# Fitting a minibinder to a carbohydrate kinase

This site on a carbohydrate kinase from Enterobacteriaceae puts aromatic and aliphatic side chains right beside polar groups and exposed backbone. A binder has to cover the greasy parts while compensating any polar group it takes away from water. The starting design is a helical minibinder of 94 residues. All structures and changes in binding here come from computation, not measurement.

Target sequence, possibly one domain of the protein: MKFERHHEILKRLSKFGSVKVSDLSNSLNVTKETIRSDLNELARLGYLTRYHGGAFIVLDSLDTIAKK

Starting binder: SEEEIEAYIDDFRLLKRQLQKLARKADENPELALNNMVNAGVNVLGDYDEEYAEEIESLVERLQRKGMSPMDIIKILVDFIIEIIDRLLAELEQ

Computed backbone of the complex, before any changes:
């Protein structure tokens, strides 16, 4: 559900470094509005950096924490 | 539309910043940094014009076929993408 969808988004970010709203909408079979809401929420929590078409991985905090 | 153009301008500026951050940390994991740079460039610039995605992918393939290290490819790729960004920003902000 929402938790599983957020996990998949963060997994793809970890693997690819960026995601597009259109690609996530198509592959996860949900509306673009749902993906935008998810990305906005994850950005507020500090897990990603938003751009208008998608999101980038956060490099300053998550990479440092994960390496430890 | 004017709103779409401003959204692209904002996204190109964010891409430039992200590439610079990736370049600063690239020595920690060069293969991951290169992959992330390619994906970021393809996603943002390719969404604007798919020929840029093709250019980015073609450049990296050629450099890899020459046997260049990921760190050397990164230096060339960052300059290449930033030049595209700067040209697009100059055109769109007129």

Mutations are always in the binder. Each variant is built on and compared with the current lead, the best design up to that point.

## Helix 2 and the scaffold behind it

Glu28Asp/Ala40Ile/Asn43Ile/Val44Asp is predicted to weaken binding severely. In the starting binder, Ala40 rests on target Phe56, Val44 lies against target Tyr51 and Phe56, and Asn43 hydrogen bonds to target Ser18. The variant cannot be placed reliably. A carboxylate facing two aromatic rings is a plausible problem, but no mutation is isolated.

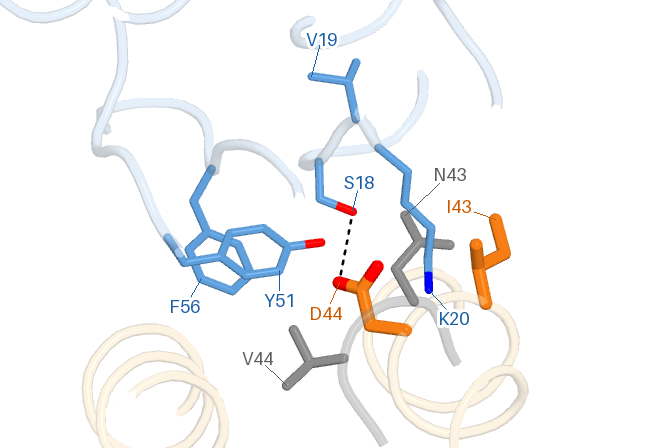
Val44Asp and Asn43Ile near target Ser18, Lys20, Tyr51 and Phe56, with old side chains gray, new ones orange and target residues blue. Dashes in these pictures mark polar contacts in a single prediction; only those that persist from model to model count as bonds in the text.

Val42Ala/Glu61Asp/Asp72Ser/Ile74Leu also weakens predicted binding sharply. None of these positions holds a steady contact with the target, before or after. Elsewhere, binder Leu14 gains packing, while hydrogen bonds to the backbone of target Ile57 and Leu59 disappear. Any effect is presumably indirect, perhaps through the arrangement of the helices.

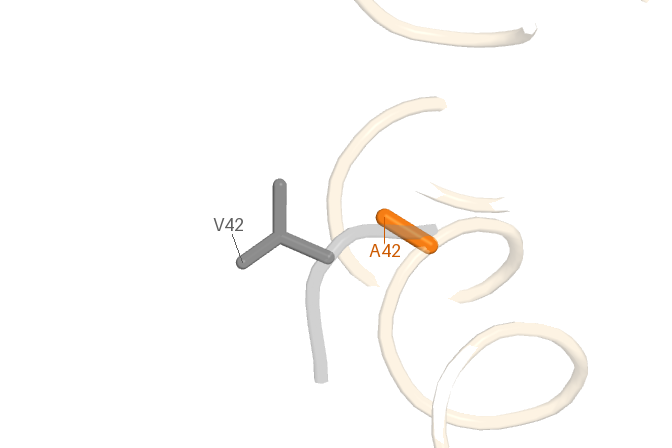
Val42Ala, with no target residue close enough to draw.

Asn43Met alone is predicted to weaken binding greatly. The asparagine bonds to target Ser18 and leans on target Lys20, whereas methionine leaves no trustworthy model of the complex. A thioether is a poor substitute for an amide in a hydrogen bond, so that polar link probably matters.

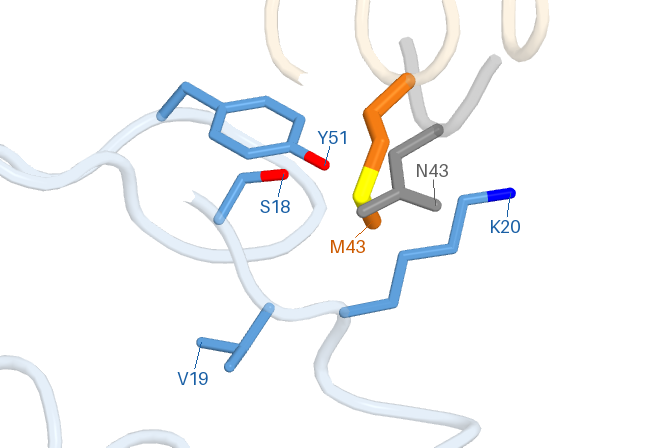
Asn43Met beside target Ser18, Val19, Lys20 and Tyr51.

With Ala40Ser, predicted binding is essentially unchanged. Both small side chains sit against target Phe56, and the added hydroxyl finds no steady hydrogen bond to the target. The starting design remains the current lead.

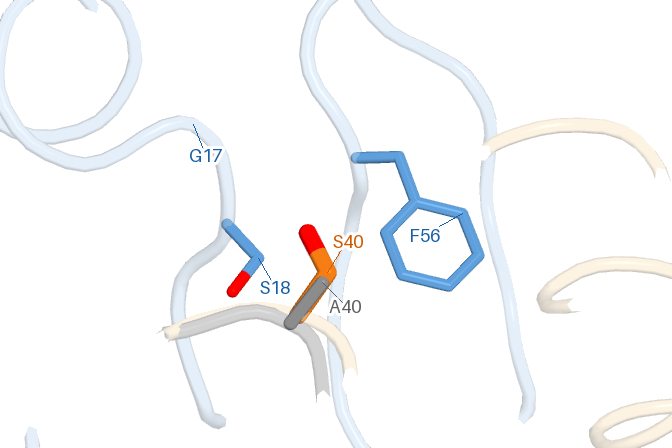
Ala40Ser beside target Gly17, Ser18 and Phe56.

## Around target Phe56 and Leu59

Gln18Phe is predicted to strengthen binding. Glutamine, on helix 1, touches target Phe56 and hydrogen bonds to the backbone of target Ile57. Phenylalanine gives up that bond but spans target Phe56, Ile57 and Leu59, and binder Asn36 picks up target Phe16. Covering this hydrophobic patch appears to be worth more than the lost bond. This variant becomes the current lead.

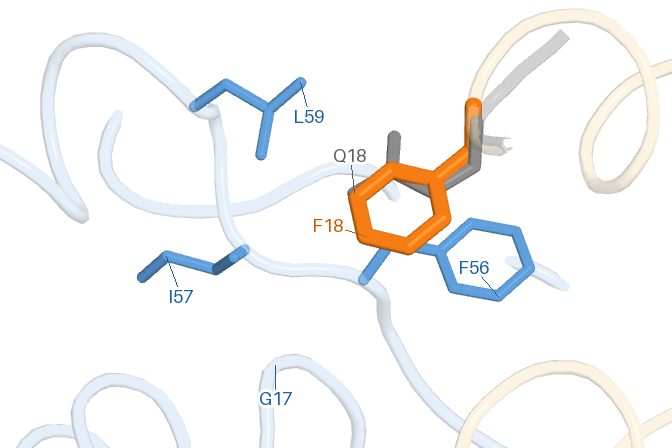
Gln18Phe among target Gly17, Phe56, Ile57 and Leu59.

For Val44Trp, the prediction is much weaker binding. Valine fits against target Tyr51 and Phe56, and with tryptophan no dependable binding position emerges. The likely reason is that the indole needs more room than those rings leave.

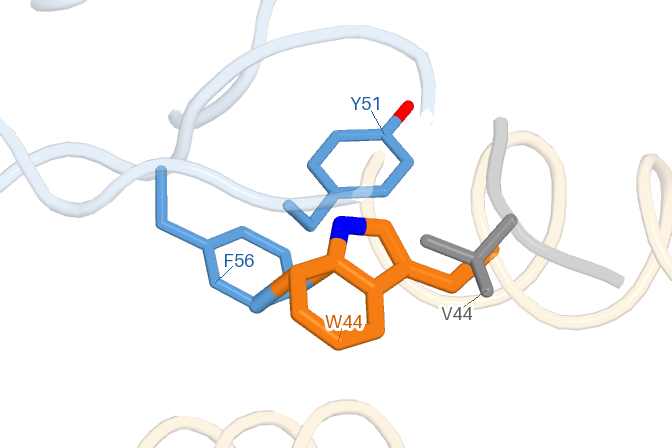
Val44Trp facing target Tyr51 and Phe56.

Phe18Met is expected to weaken binding substantially. Methionine keeps the contact with target Phe56 but loses target Ile57 and Leu59. Hydrophobicity alone seems insufficient, since a flexible chain lacks the broad, rigid face of a ring.

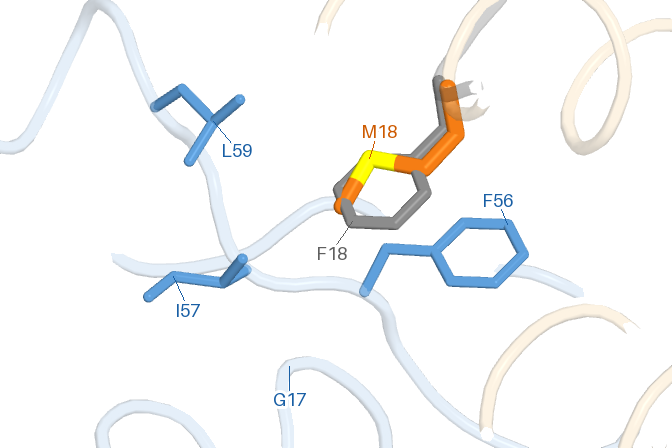
Phe18Met among target Gly17, Phe56, Ile57 and Leu59.

Phe18Tyr weakens predicted binding too, though less drastically. The ring still meets target Phe56 and Leu59 but loses Ile57, and binder Asn36 loses target Phe16. New backbone hydrogen bonds to target Asp60 and Leu62, from binder Lys25 and Glu28, do not make up the difference. Accommodating the hydroxyl may shift the ring. The binder keeps Phe18.

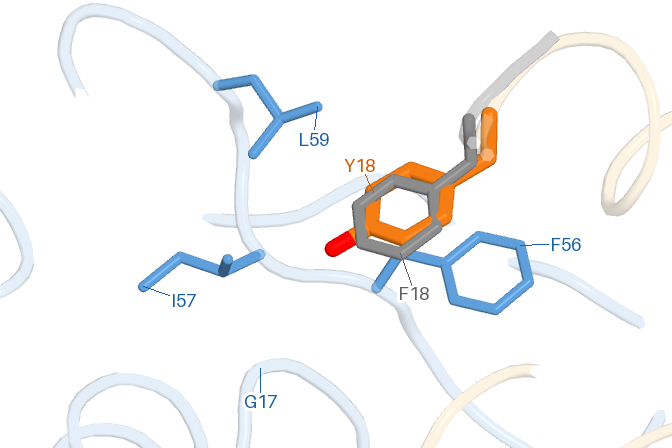
Phe18Tyr among target Gly17, Phe56, Ile57 and Leu59.

Lys21Gly/Leu22Phe/Glu28Asp/Val44Ala is predicted to weaken binding by a wide margin. In the current lead, Leu22 contacts target Leu59, Lys21 grazes it, and Val44 meets target Tyr51 and Phe56. The variant's placement is too uncertain to read contacts from. Glycine could loosen helix 1 and alanine could leave a gap by the rings, but their effects cannot be separated from the rest.

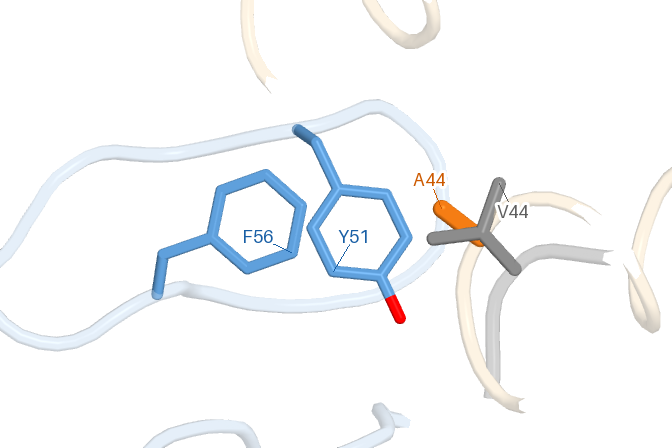
Val44Ala facing target Tyr51 and Phe56.

## The flanks at target Tyr51 and Gly17

Asp11Leu/Leu14Phe/Phe18Arg/Asn36Tyr greatly weakens modelled binding, and no reliable complex results. It replaces the side chains that bond to the backbone of target His52 (binder Asp11) and Gly17 (binder Asn36). It also adds bulk beside target Tyr51 and puts a charge on the hydrophobic patch. Any of these could contribute.

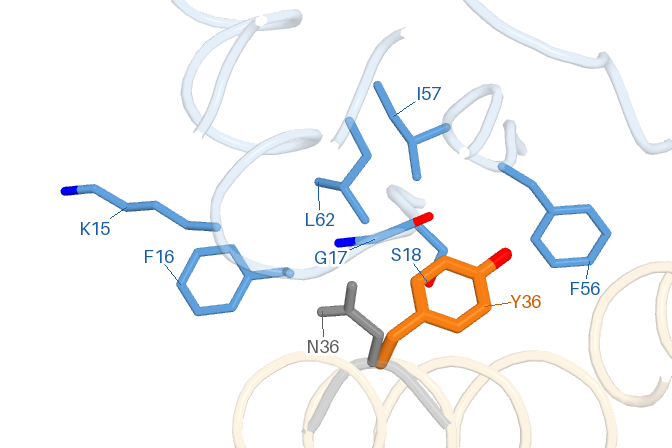
Asn36Tyr near target Lys15, Phe16, Gly17 and Ser18, with the variant laid onto the earlier design's pose.

Leu14Tyr is predicted to weaken binding markedly. Leucine lies against target Tyr51. Tyrosine leaves that partner, hydrogen bonds to target Thr49 and contacts target Phe56 and Leu59. Other contacts shift along helix 1: binder Tyr8 replaces Ala7 at target His52, and binder Leu22 loses target Leu59. The larger residue may be displacing the helix, so new contacts need not mean a better fit.

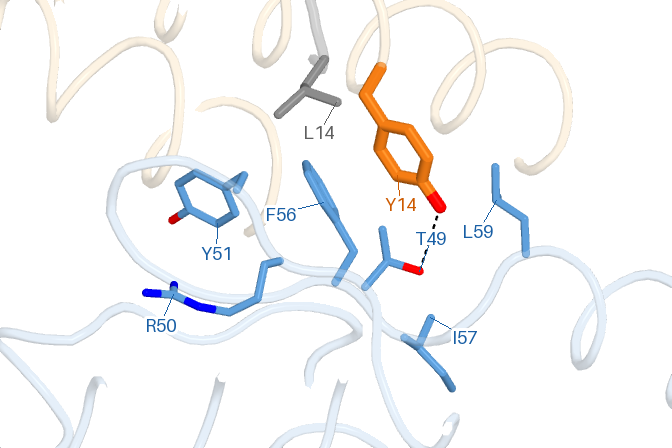
Leu14Tyr near target Thr49, Tyr51, Phe56 and Leu59.

Ala7Asn/Leu19Val/Asn36Arg/Asp86Gly is predicted to strengthen binding. Binder Asn7 keeps alanine's contact with target His52 and adds a hydrogen bond to it. Binder Arg36 stays against target Gly17, loses target Phe16, and moves its backbone hydrogen bond from target Gly17 to Ser14. Binder positions 19 and 86 make no lasting target contact. The new polar links are the natural explanation, although neither is tested alone. All four mutations enter the current lead.

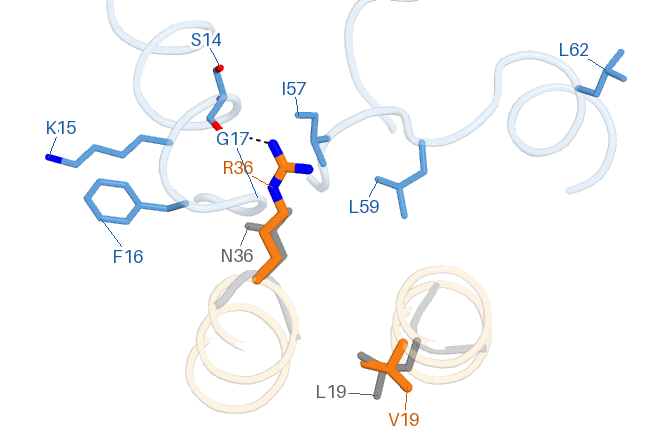
Asn36Arg and Leu19Val, with target Ser14, Phe16, Gly17, Ile57 and Leu59.

Ser58Ala leaves predicted binding about where it was. This helix 3 position does not engage the target with either side chain, and the serine stays.

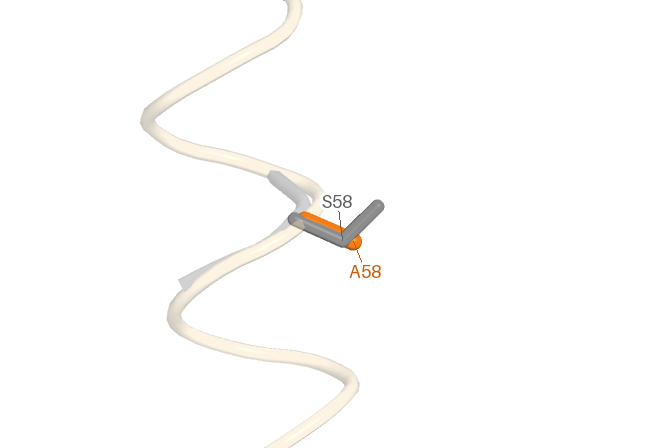
Ser58Ala, with no target residue near enough to show.

Asn7Gln/Leu14Asp/Lys21Ile/Asp47Trp is computed to weaken binding severely. Binder Gln7 preserves the hydrogen bond to target His52, which binder Trp47 now touches as well. However, binder Asp14 only brushes target Arg50, Tyr51 and Phe56, and Ile21 cannot keep lysine's salt bridge to target Asp63. Poorer packing and the lost charge pair are both reasonable suspects.

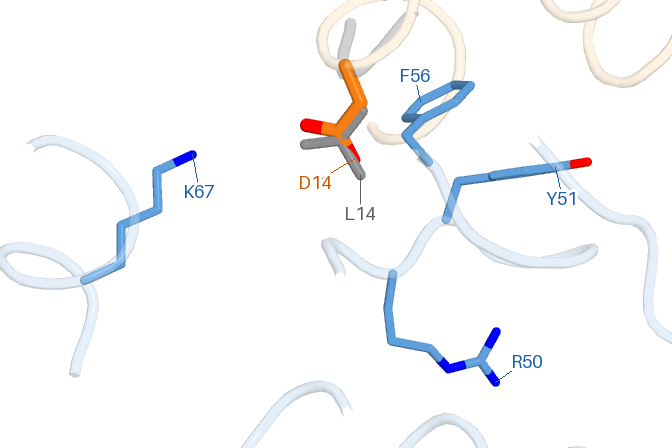
Leu14Asp near target Arg50, Tyr51 and Phe56.

With Leu14Trp, binding is again predicted to be far weaker. Tryptophan retains target Tyr51 and adds Thr49, while binder Asn39 gains hydrogen bonds to target Ser18, so the contacts do not explain the loss. Taken with the tyrosine result, it suggests that large aromatics fit this position poorly.

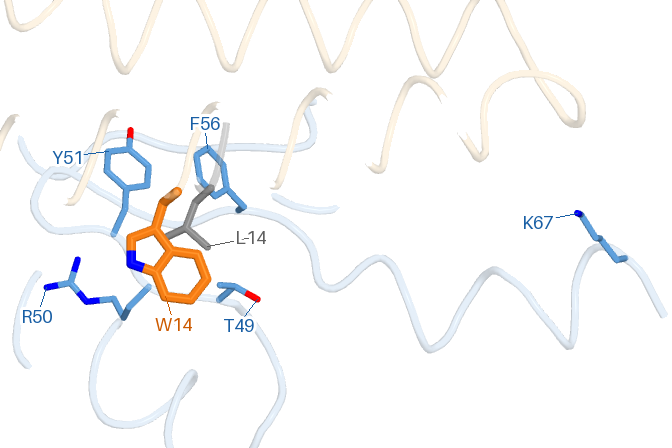
Leu14Trp near target Thr49, Arg50, Tyr51 and Phe56.

## Helix 2 and the strand at target Ser18

Asp10His/Arg24Glu/Arg36Ser/Asn43Lys is predicted to weaken binding sharply. Binder His10 loses aspartate's contact with target His52, and binder Ser36 lacks arginine's bond to target Ser14. Binder Lys43 lies along target Ser18, Val19 and Lys20 without asparagine's hydrogen bond. Binder Glu28 also ends up near the like charge of target Asp63. The missing bond at position 43 echoes Asn43Met, though the cause here may be shared.

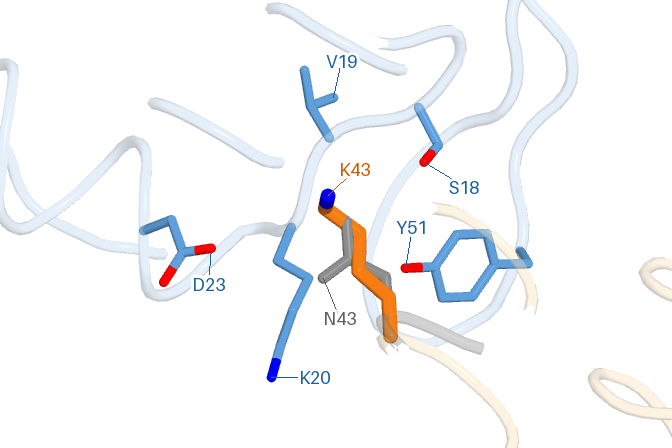
Asn43Lys beside target Ser18, Val19 and Lys20.

Val42Ala by itself makes no appreciable difference to predicted binding, and it is not kept. Neither residue has a steady target contact. This hints that the earlier loss involving Val42Ala depended on its companion mutations, although the binder has changed since then.

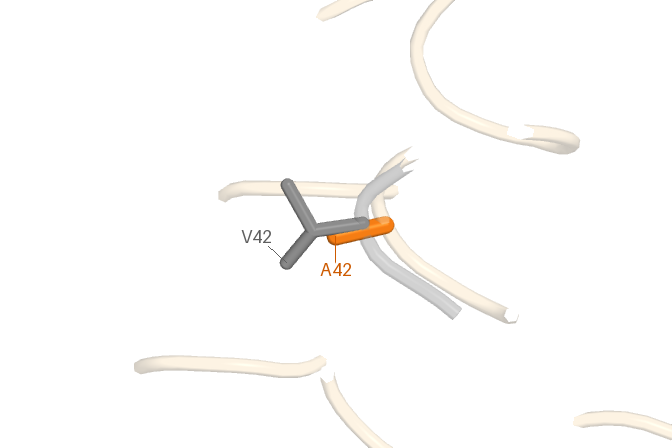
Val42Ala, with no target residue within drawing range.

Ala40Ser, now made on the current lead, is predicted to strengthen binding. Here alanine only skims target Ser18 and Phe56, while serine hydrogen bonds to the first and settles against the second. More of helix 2 engages too: binder Leu32 touches target Lys15, binder Asn35 bonds to that residue's backbone, and binder Arg36 meets target Phe16. The same mutation was neutral in the starting design, so the intervening changes probably position the hydroxyl to reach its partner. It is carried forward.

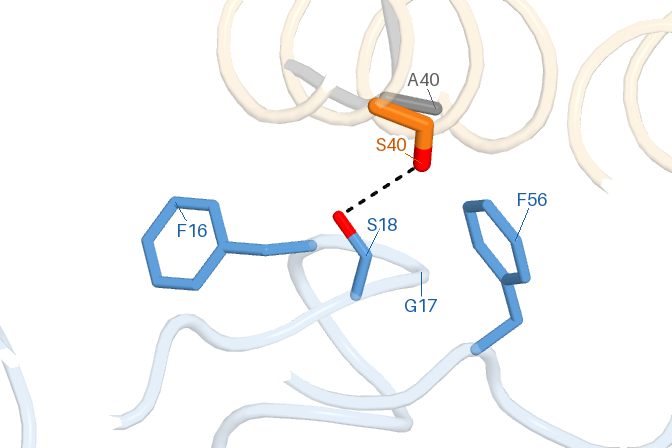
Ala40Ser beside target Phe16, Gly17, Ser18 and Phe56.

## The whole interface

The best design overall carries Ala7Asn/Gln18Phe/Leu19Val/Asn36Arg/Ala40Ser/Asp86Gly. It is predicted to bind far more strongly than the start, with a confidently modelled interface.

Final binder: SEEEIENYIDDFRLLKRFVQKLARKADENPELALNRMVNSGVNVLGDYDEEYAEEIESLVERLQRKGMSPMDIIKILVDFIIEIIGRLLAELEQ

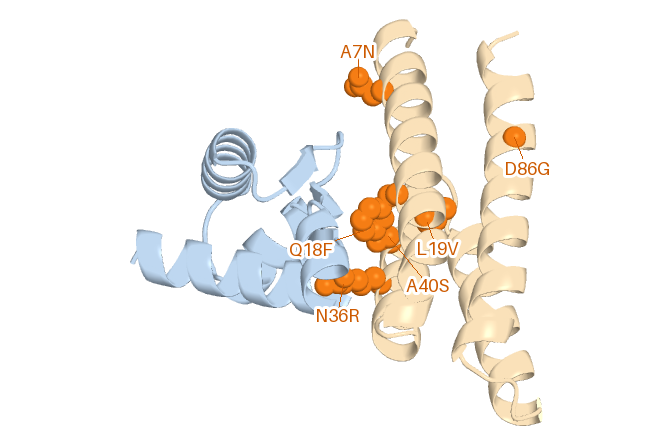
The final complex, with the target pale blue, the binder pale orange and side chains that differ from the start as orange spheres.

The predictions favor a closely fitted hydrophobic center. At binder position 18, that means phenylalanine across target Phe56, Ile57 and Leu59, in preference to glutamine, methionine or tyrosine. Against target Tyr51 and Phe56, they favor the moderate aliphatic side chains of binder Leu14 and Val44. Binder Leu15 and Leu22 complete this surface, though neither is varied alone.

Around that center, they favor polar side chains that reach a partner: binder Ser40 and Asn43 at target Ser18 and, on evidence from a combined variant, binder Asn7 at target His52 and binder Arg36 at the backbone of target Ser14. Binder Asp11, Asn35 and Asn39 also bond to the target backbone in the final model, and binder Asp47 pairs with target Lys20.

The predictions argue against large aromatics at binder positions 14 and 44, and against giving up the hydrogen bond at 43. Charges in the hydrophobic center also look unfavorable, although they appear only alongside other mutations.